# Binding along the edge of a VOC family protein

An arginine on one strand of the target, a VOC family protein from Rhizobiaceae, offers a binder a positive tip, a long aliphatic stem and a backbone to pair with.

Target sequence: MIKPILIVKHGEEDIAAAFYVRAFGASIIHVHRLRSGTPFSFELRIGEQMFGVSGANPRRDADEIPSGPKSPDFVGTSTCLMALAVDNVPAVTEKAEIAGATVRVRPTLSSHGGIASSIIDPFGHLWNIYQALEMKPSKSAIAA

Starting minibinder, 64 residues: MKIKEFILPFDDDPDETDPKKKKKKRKALDKALKKANKELKKEGKKPFSIQSVFILLKALGYLR

That arginine is the target's Arg33. All structures and binding outcomes here come from computational prediction, not experiment. Every change is to the binder, and each variant is built from and compared with the running best, initially the starting design.

## The binder's strand and neighboring loops

Problem: Evaluate how Ile7Leu/Arg64Gln affects predicted binding.

Solution: It probably underperforms the running best by far. Ile7, on the binder's strand, rests against target Arg33, while the terminal Arg64 sits near the like-charged target Arg60. Removing that charge looks helpful, yet the variant has no reliable placement, and neither change can be blamed alone.

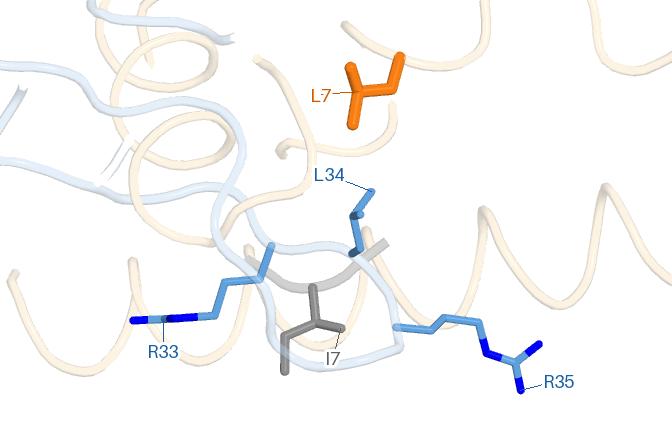
Ile7Leu, overlaid on the earlier pose near target Arg33, Leu34 and Arg35, with the old side chain gray, the new orange and target residues blue. Dashes in these pictures mark polar contacts in a single prediction; the discussion ignores those that don't recur across predictions.

Problem: What is the predicted outcome of Pro14Gly/Phe48Ile?

Solution: No meaningful shift. Both are loop positions. Glycine gives up most of proline's contact with target Arg59, and isoleucine keeps target His30 but loses His32. Gains elsewhere, including a salt bridge from binder Asp15 to target Arg60, may compensate.

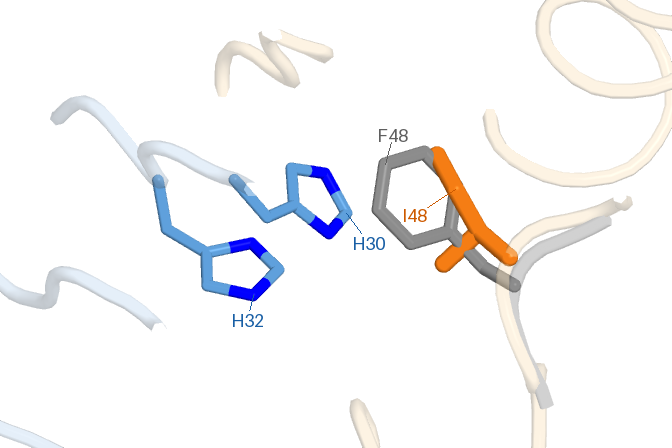
Phe48Ile beside target His30 and His32.

Problem: True or false: Asp11Ser/Asp12Tyr is predicted to bind less tightly than the running best.

Solution: True. These loop aspartates form salt bridges with target Arg35 and Arg59, respectively. Serine only grazes Arg35, and tyrosine hydrogen-bonds to target Asn57 instead. Binder Asp15 picks up Arg59, but binder Gly61 loses its hydrogen bonds. Neutral side chains probably suit this positive surface less well.

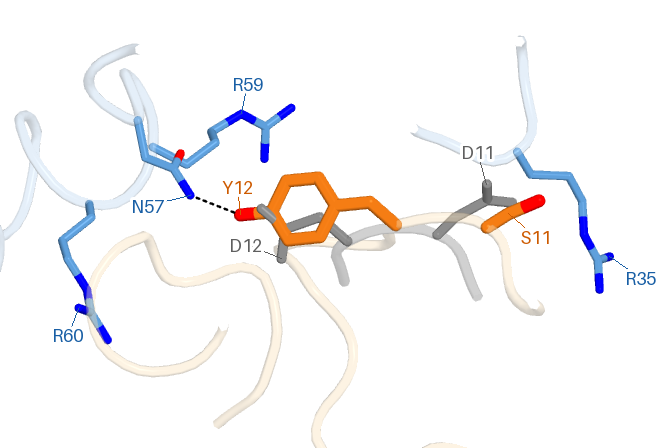
Asp11Ser/Asp12Tyr near target Arg35, Asn57, Arg59 and Arg60.

Problem: Evaluate Ile7Lys/Ala36His against the running best.

Solution: It probably matches it. Lysine keeps isoleucine's contact with target Arg33 and also reaches Arg35, though its positive charge may offset that gain. Position 36, in the first helix, has no lasting target contact either way.

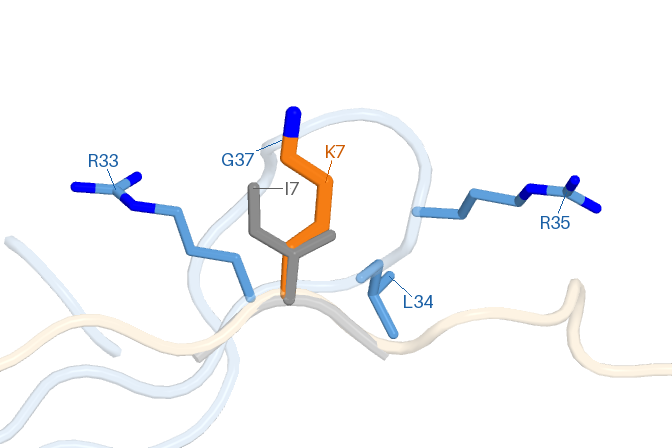
Ile7Lys beside target Arg33 and Arg35.

Problem: What does Ile7Phe/Val53Ile/Arg64Ala do to predicted binding?

Solution: It brings a large reduction. The changes put a ring beside target Arg33, enlarge a second-helix residue that skims target His32, and remove the charge near target Arg60. No dependable complex emerges, so the cause stays open, though both heavy losses so far replace Arg64.

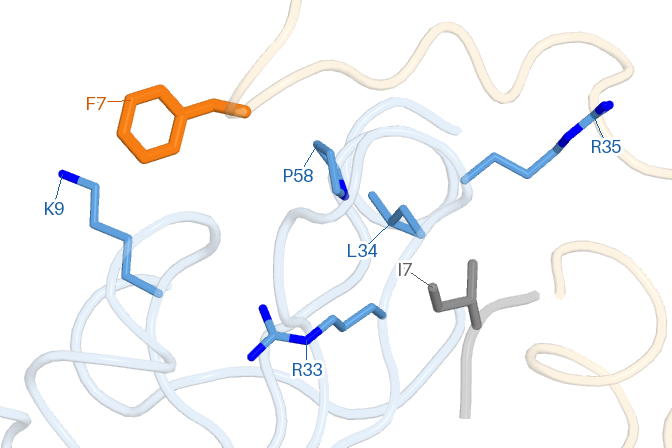
Ile7Phe, overlaid on the earlier pose near target Arg33, Leu34 and Arg35.

Problem: True or false: Phe6Ile/Leu57Val/Tyr62Ala is predicted to bind less tightly.

Solution: True, by a wide margin. In the running best, Phe6 pairs its backbone with target Val31 and Arg33. Leu57, in the second helix, and Tyr62, in the tail, both meet target Phe40, with Tyr62 also touching Leu34 and Asn57. The variant cannot be placed with confidence, plausibly because smaller side chains leave this hydrophobic patch poorly covered.

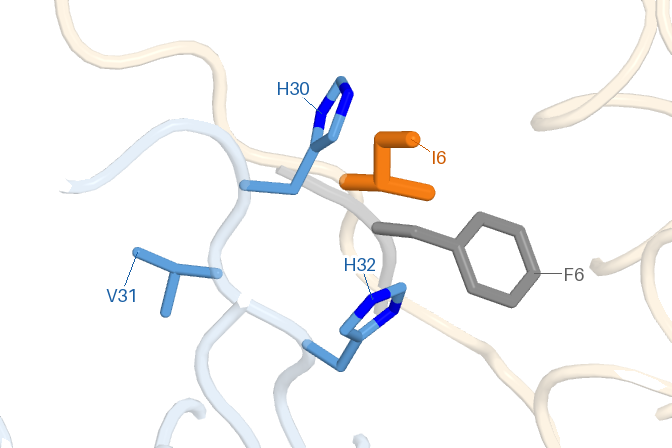
Phe6Ile near target His30, Val31 and His32.

Problem: Evaluate how Lys4Met/Glu5Asp/Ala59Asp affects predicted binding.

Solution: It probably falls far below the running best. There, Lys4, just before the strand, lies against target His30 and pairs its backbone with Ile29 and Val31. Glu5 forms a salt bridge with target Arg33, and helical Ala59 brushes target Gly68 and Pro69. Aspartate shortens the reach at 5 and adds charge at 59, but the variant's pose is too uncertain to explain the loss.

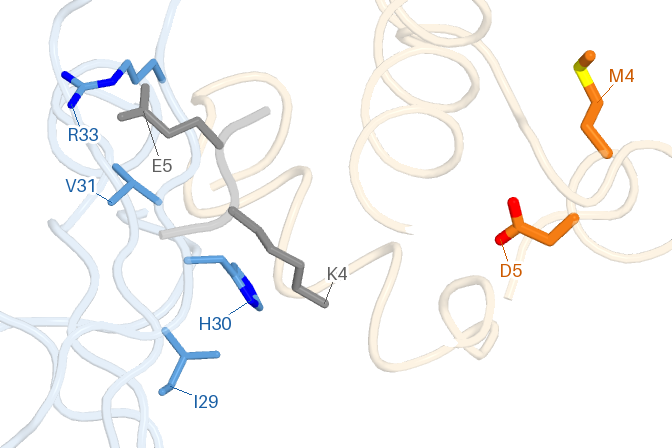
Lys4Met/Glu5Asp, overlaid on the earlier pose near target Ile29, His30, Val31 and Arg33.

Problem: What is the predicted outcome of Glu5Thr/Ala36Thr?

Solution: An improvement, and both changes carry forward. Thr5 trades the salt bridge for close contact with target Val31 and Arg33, while position 36 stays off the interface. Threonine's branched side chain favors strands, which may help, although the changes are not tested separately. The gain comes despite binder Lys4 losing its bond to target Ile29 and binder Ile7 loosening from Arg33.

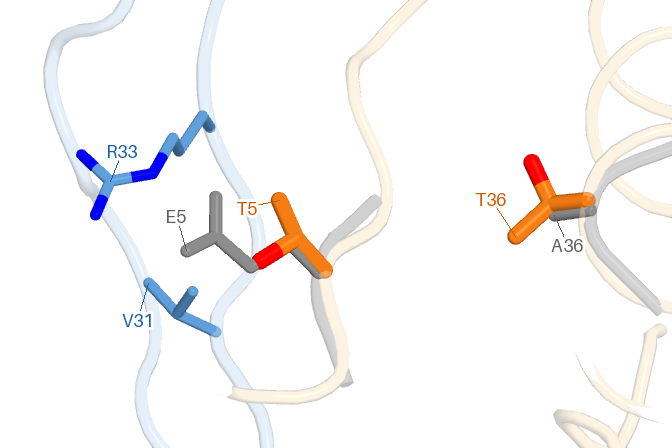
Glu5Thr/Ala36Thr, with target Val31 and Arg33 shown.

## The tail, second helix and strand

Problem: True or false: Thr5Ile/Gly61Leu is predicted to bind less tightly.

Solution: True, far less tightly, with no trustworthy pose. Isoleucine keeps threonine's branching beside target Val31 and Arg33 but lacks its hydroxyl. Gly61, in the tail, hydrogen-bonds through its backbone to target Asn57 and Arg60. Leucine may not fit the shape glycine allows, though either change could be responsible.

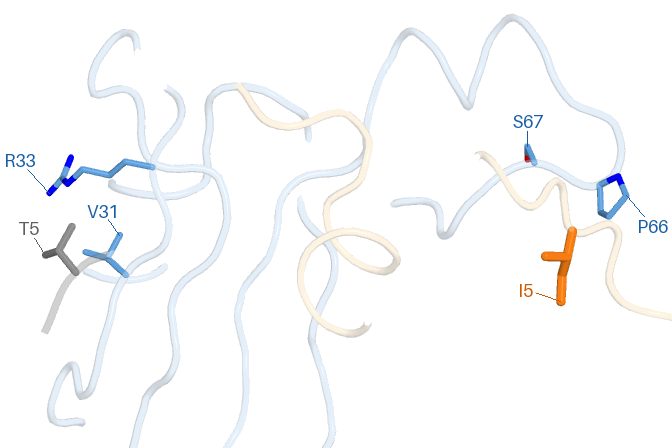
Thr5Ile, overlaid on the earlier pose near target Val31 and Arg33.

Problem: Evaluate Leu60Val/Arg64Gln against the running best.

Solution: It probably does much worse. Leu60, in the second helix, nestles against target Phe40 and Ser54. The shorter valine loses both, keeping only the backbone hydrogen bond to target Asn57. Gln64 removes the like charge but scarcely reaches target Arg60. Lost packing is a plausible cause, but Arg64 again changes too.

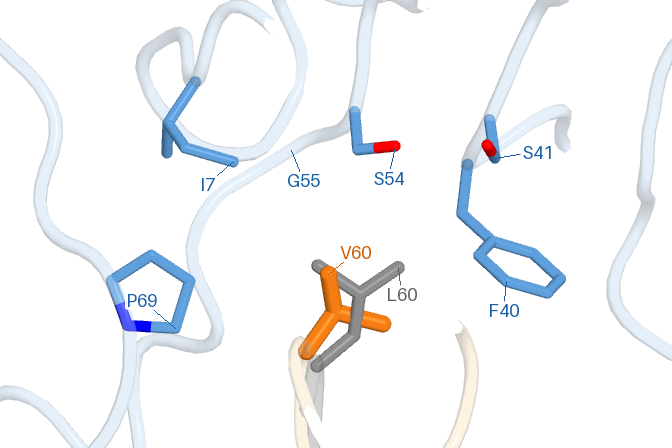
Leu60Val near target Phe40, Ser54 and Gly55.

Problem: What does Lys4His/Asp11Tyr do to predicted binding?

Solution: It causes a large reduction. A ring replaces the flexible lysine beside target His30, and another replaces the aspartate paired with target Arg35. The new contacts cannot be determined. Losing that salt bridge would fit the earlier variant containing Asp11Ser, but neither isolates it.

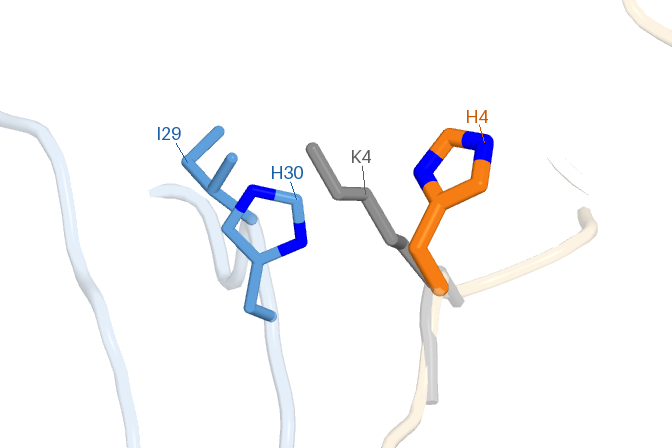
Lys4His beside target Ile29 and His30.

Problem: True or false: Ile7Gln/Pro14Gly is predicted to bind less tightly.

Solution: False; it is expected to bind more tightly and becomes the running best. Ile7 only skims target residues 33 to 35, whereas glutamine lies along Arg33 and Arg35 and hydrogen-bonds to the Arg35 backbone. It offers lysine's kind of reach without the positive charge. Gly14 loosens contact with target Arg59. It appeared earlier in a neutral variant, which suggests, without proving, that glutamine drives the gain.

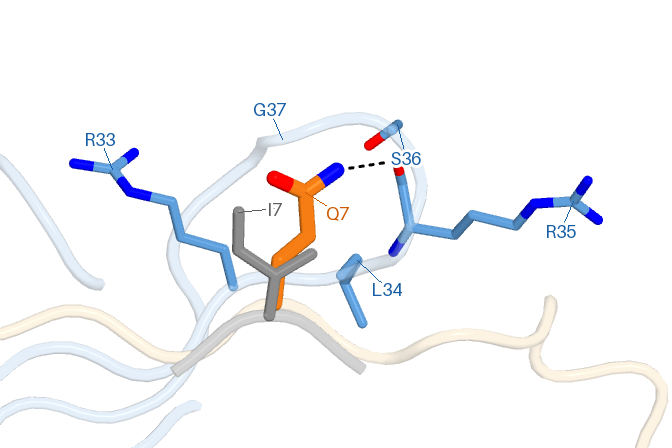
Ile7Gln beside target Arg33, Leu34 and Arg35.

Problem: Evaluate how Leu8Tyr/Val53Gln affects predicted binding.

Solution: It probably underperforms the running best. Just past the strand, Tyr8 keeps leucine's contacts with target Arg33, Leu34 and Phe40 and adds a backbone bond to Arg35. Gln53 turns a glancing touch on target His32 into a hydrogen bond. These contacts do not explain the loss, though burying polar groups may carry a cost.

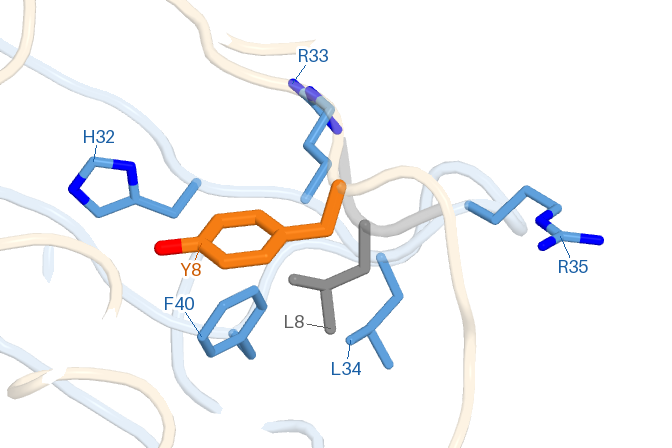
Leu8Tyr near target Arg33, Leu34, Arg35 and Phe40.

Problem: What is the predicted outcome of Lys25Arg/Leu57Val?

Solution: A reduction. Position 25, in the first helix, stays positive and makes no sustained target contact. Val57 hardly reaches target Phe40, which leucine meets closely. Valine is shorter and less suited to helices, making it the likelier cause.

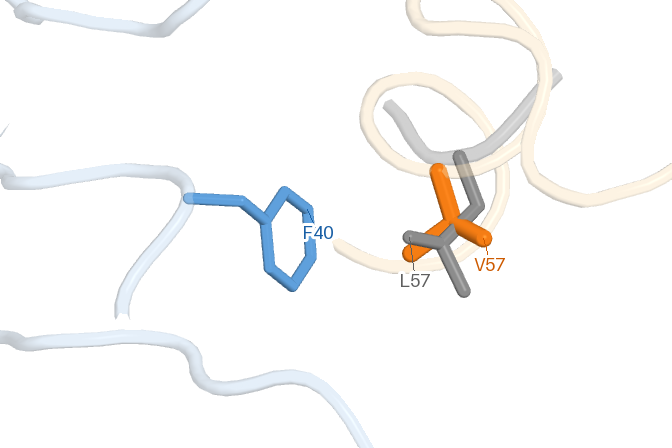
Leu57Val beside target Phe40.

Problem: True or false: Thr17Lys/Leu57Val/Lys58Ile is predicted to bind less tightly.

Solution: True. Loop position 17 and helix position 58 have no stable target contact before or after, and Val57 again pulls away from target Phe40. New contacts elsewhere, such as binder Leu56 against target His32, do not compensate. Every variant with Leu57Val loses ground, strengthening the case for leucine.

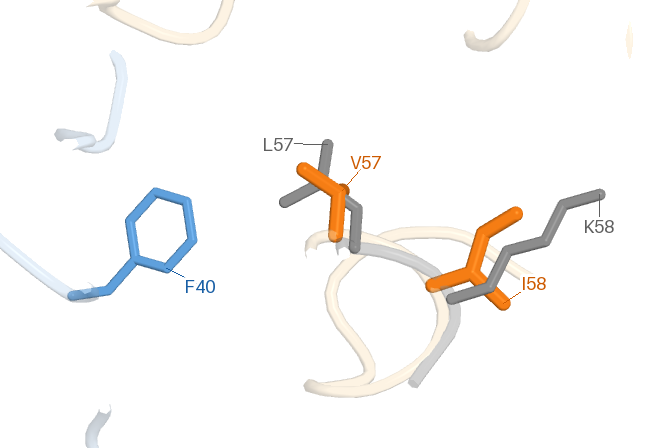
Leu57Val/Lys58Ile, with target Phe40 shown.

## The loop facing target Arg59 and Arg60

Problem: Evaluate Glu16Leu/Thr17Lys/Phe54Arg against the running best.

Solution: It probably performs about the same. Glu16 has no regular target partner, whereas leucine settles against target Arg60, perhaps along its aliphatic stem. Position 17 and second-helix position 54 remain out of contact. Binder Asp12 loses a hydrogen bond to target Asn57, possibly cancelling the gain.

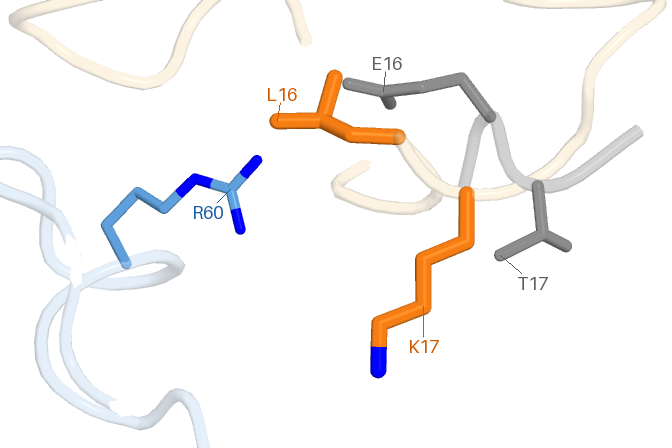
Glu16Leu/Thr17Lys, with target Arg60 shown.

Problem: What does Glu16Leu/Lys21Thr/Phe54Arg do to predicted binding?

Solution: It improves it, and all three changes are kept. Leu16 only brushes target Arg60, and positions 21, in the first helix, and 54 make no lasting contact. Binder Gly14, however, gains a backbone hydrogen bond to target Arg59. Relative to the previous variant, this one keeps Thr17 and drops Lys21, so less positive charge around the loop may help it settle near the target's arginines.

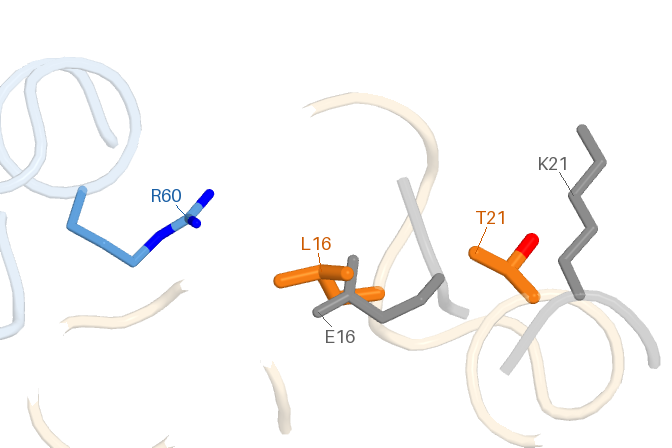
Glu16Leu/Lys21Thr, with target Arg60 shown.

## The whole interface

The overall best carries Glu5Thr/Ile7Gln/Pro14Gly/Glu16Leu/Lys21Thr/Ala36Thr/Phe54Arg. It has a confidently modelled interface and is predicted to bind far better than the starting design.

Final sequence: MKIKTFQLPFDDDGDLTDPKTKKKKRKALDKALKKTNKELKKEGKKPFSIQSVRILLKALGYLR

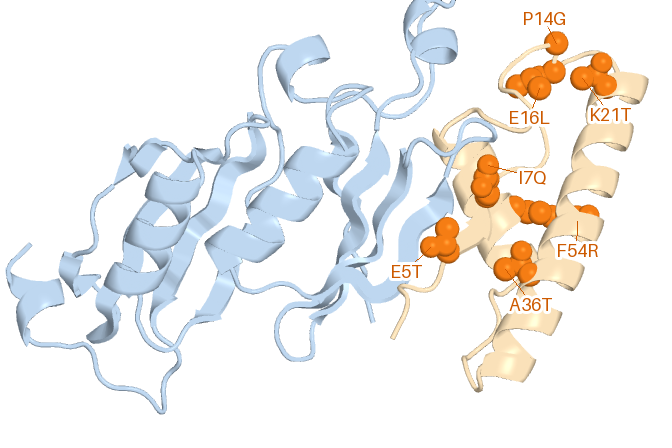
The final complex, with the target pale blue, the binder pale orange and side chains that differ from the start as orange spheres.

The predictions favor a binder whose residues 4, 6 and 8 pair backbones with target Val31 and Arg33, with threonine at 5 and a long, neutral hydrogen-bonding side chain such as glutamine at 7. They favor Asp11 and Asp12 opposite target Arg35 and Arg59, followed by a loop whose backbone can also bond to Arg59. Around target Phe40, they favor leucines at binder positions 8, 57 and 60, alongside Tyr62, with Gly61 bonding to target Asn57 and Arg60.

The changes to avoid appear to be shortening Leu57 or Leu60, neutralizing Asp11 and Asp12, and adding bulk at 61. Replacing binder Arg64 also calls for caution, despite its like-charged neighbor, since every variant that does so is predicted to bind far worse. These preferences are inferences from combined changes, and extra contacts alone do not guarantee better predicted binding.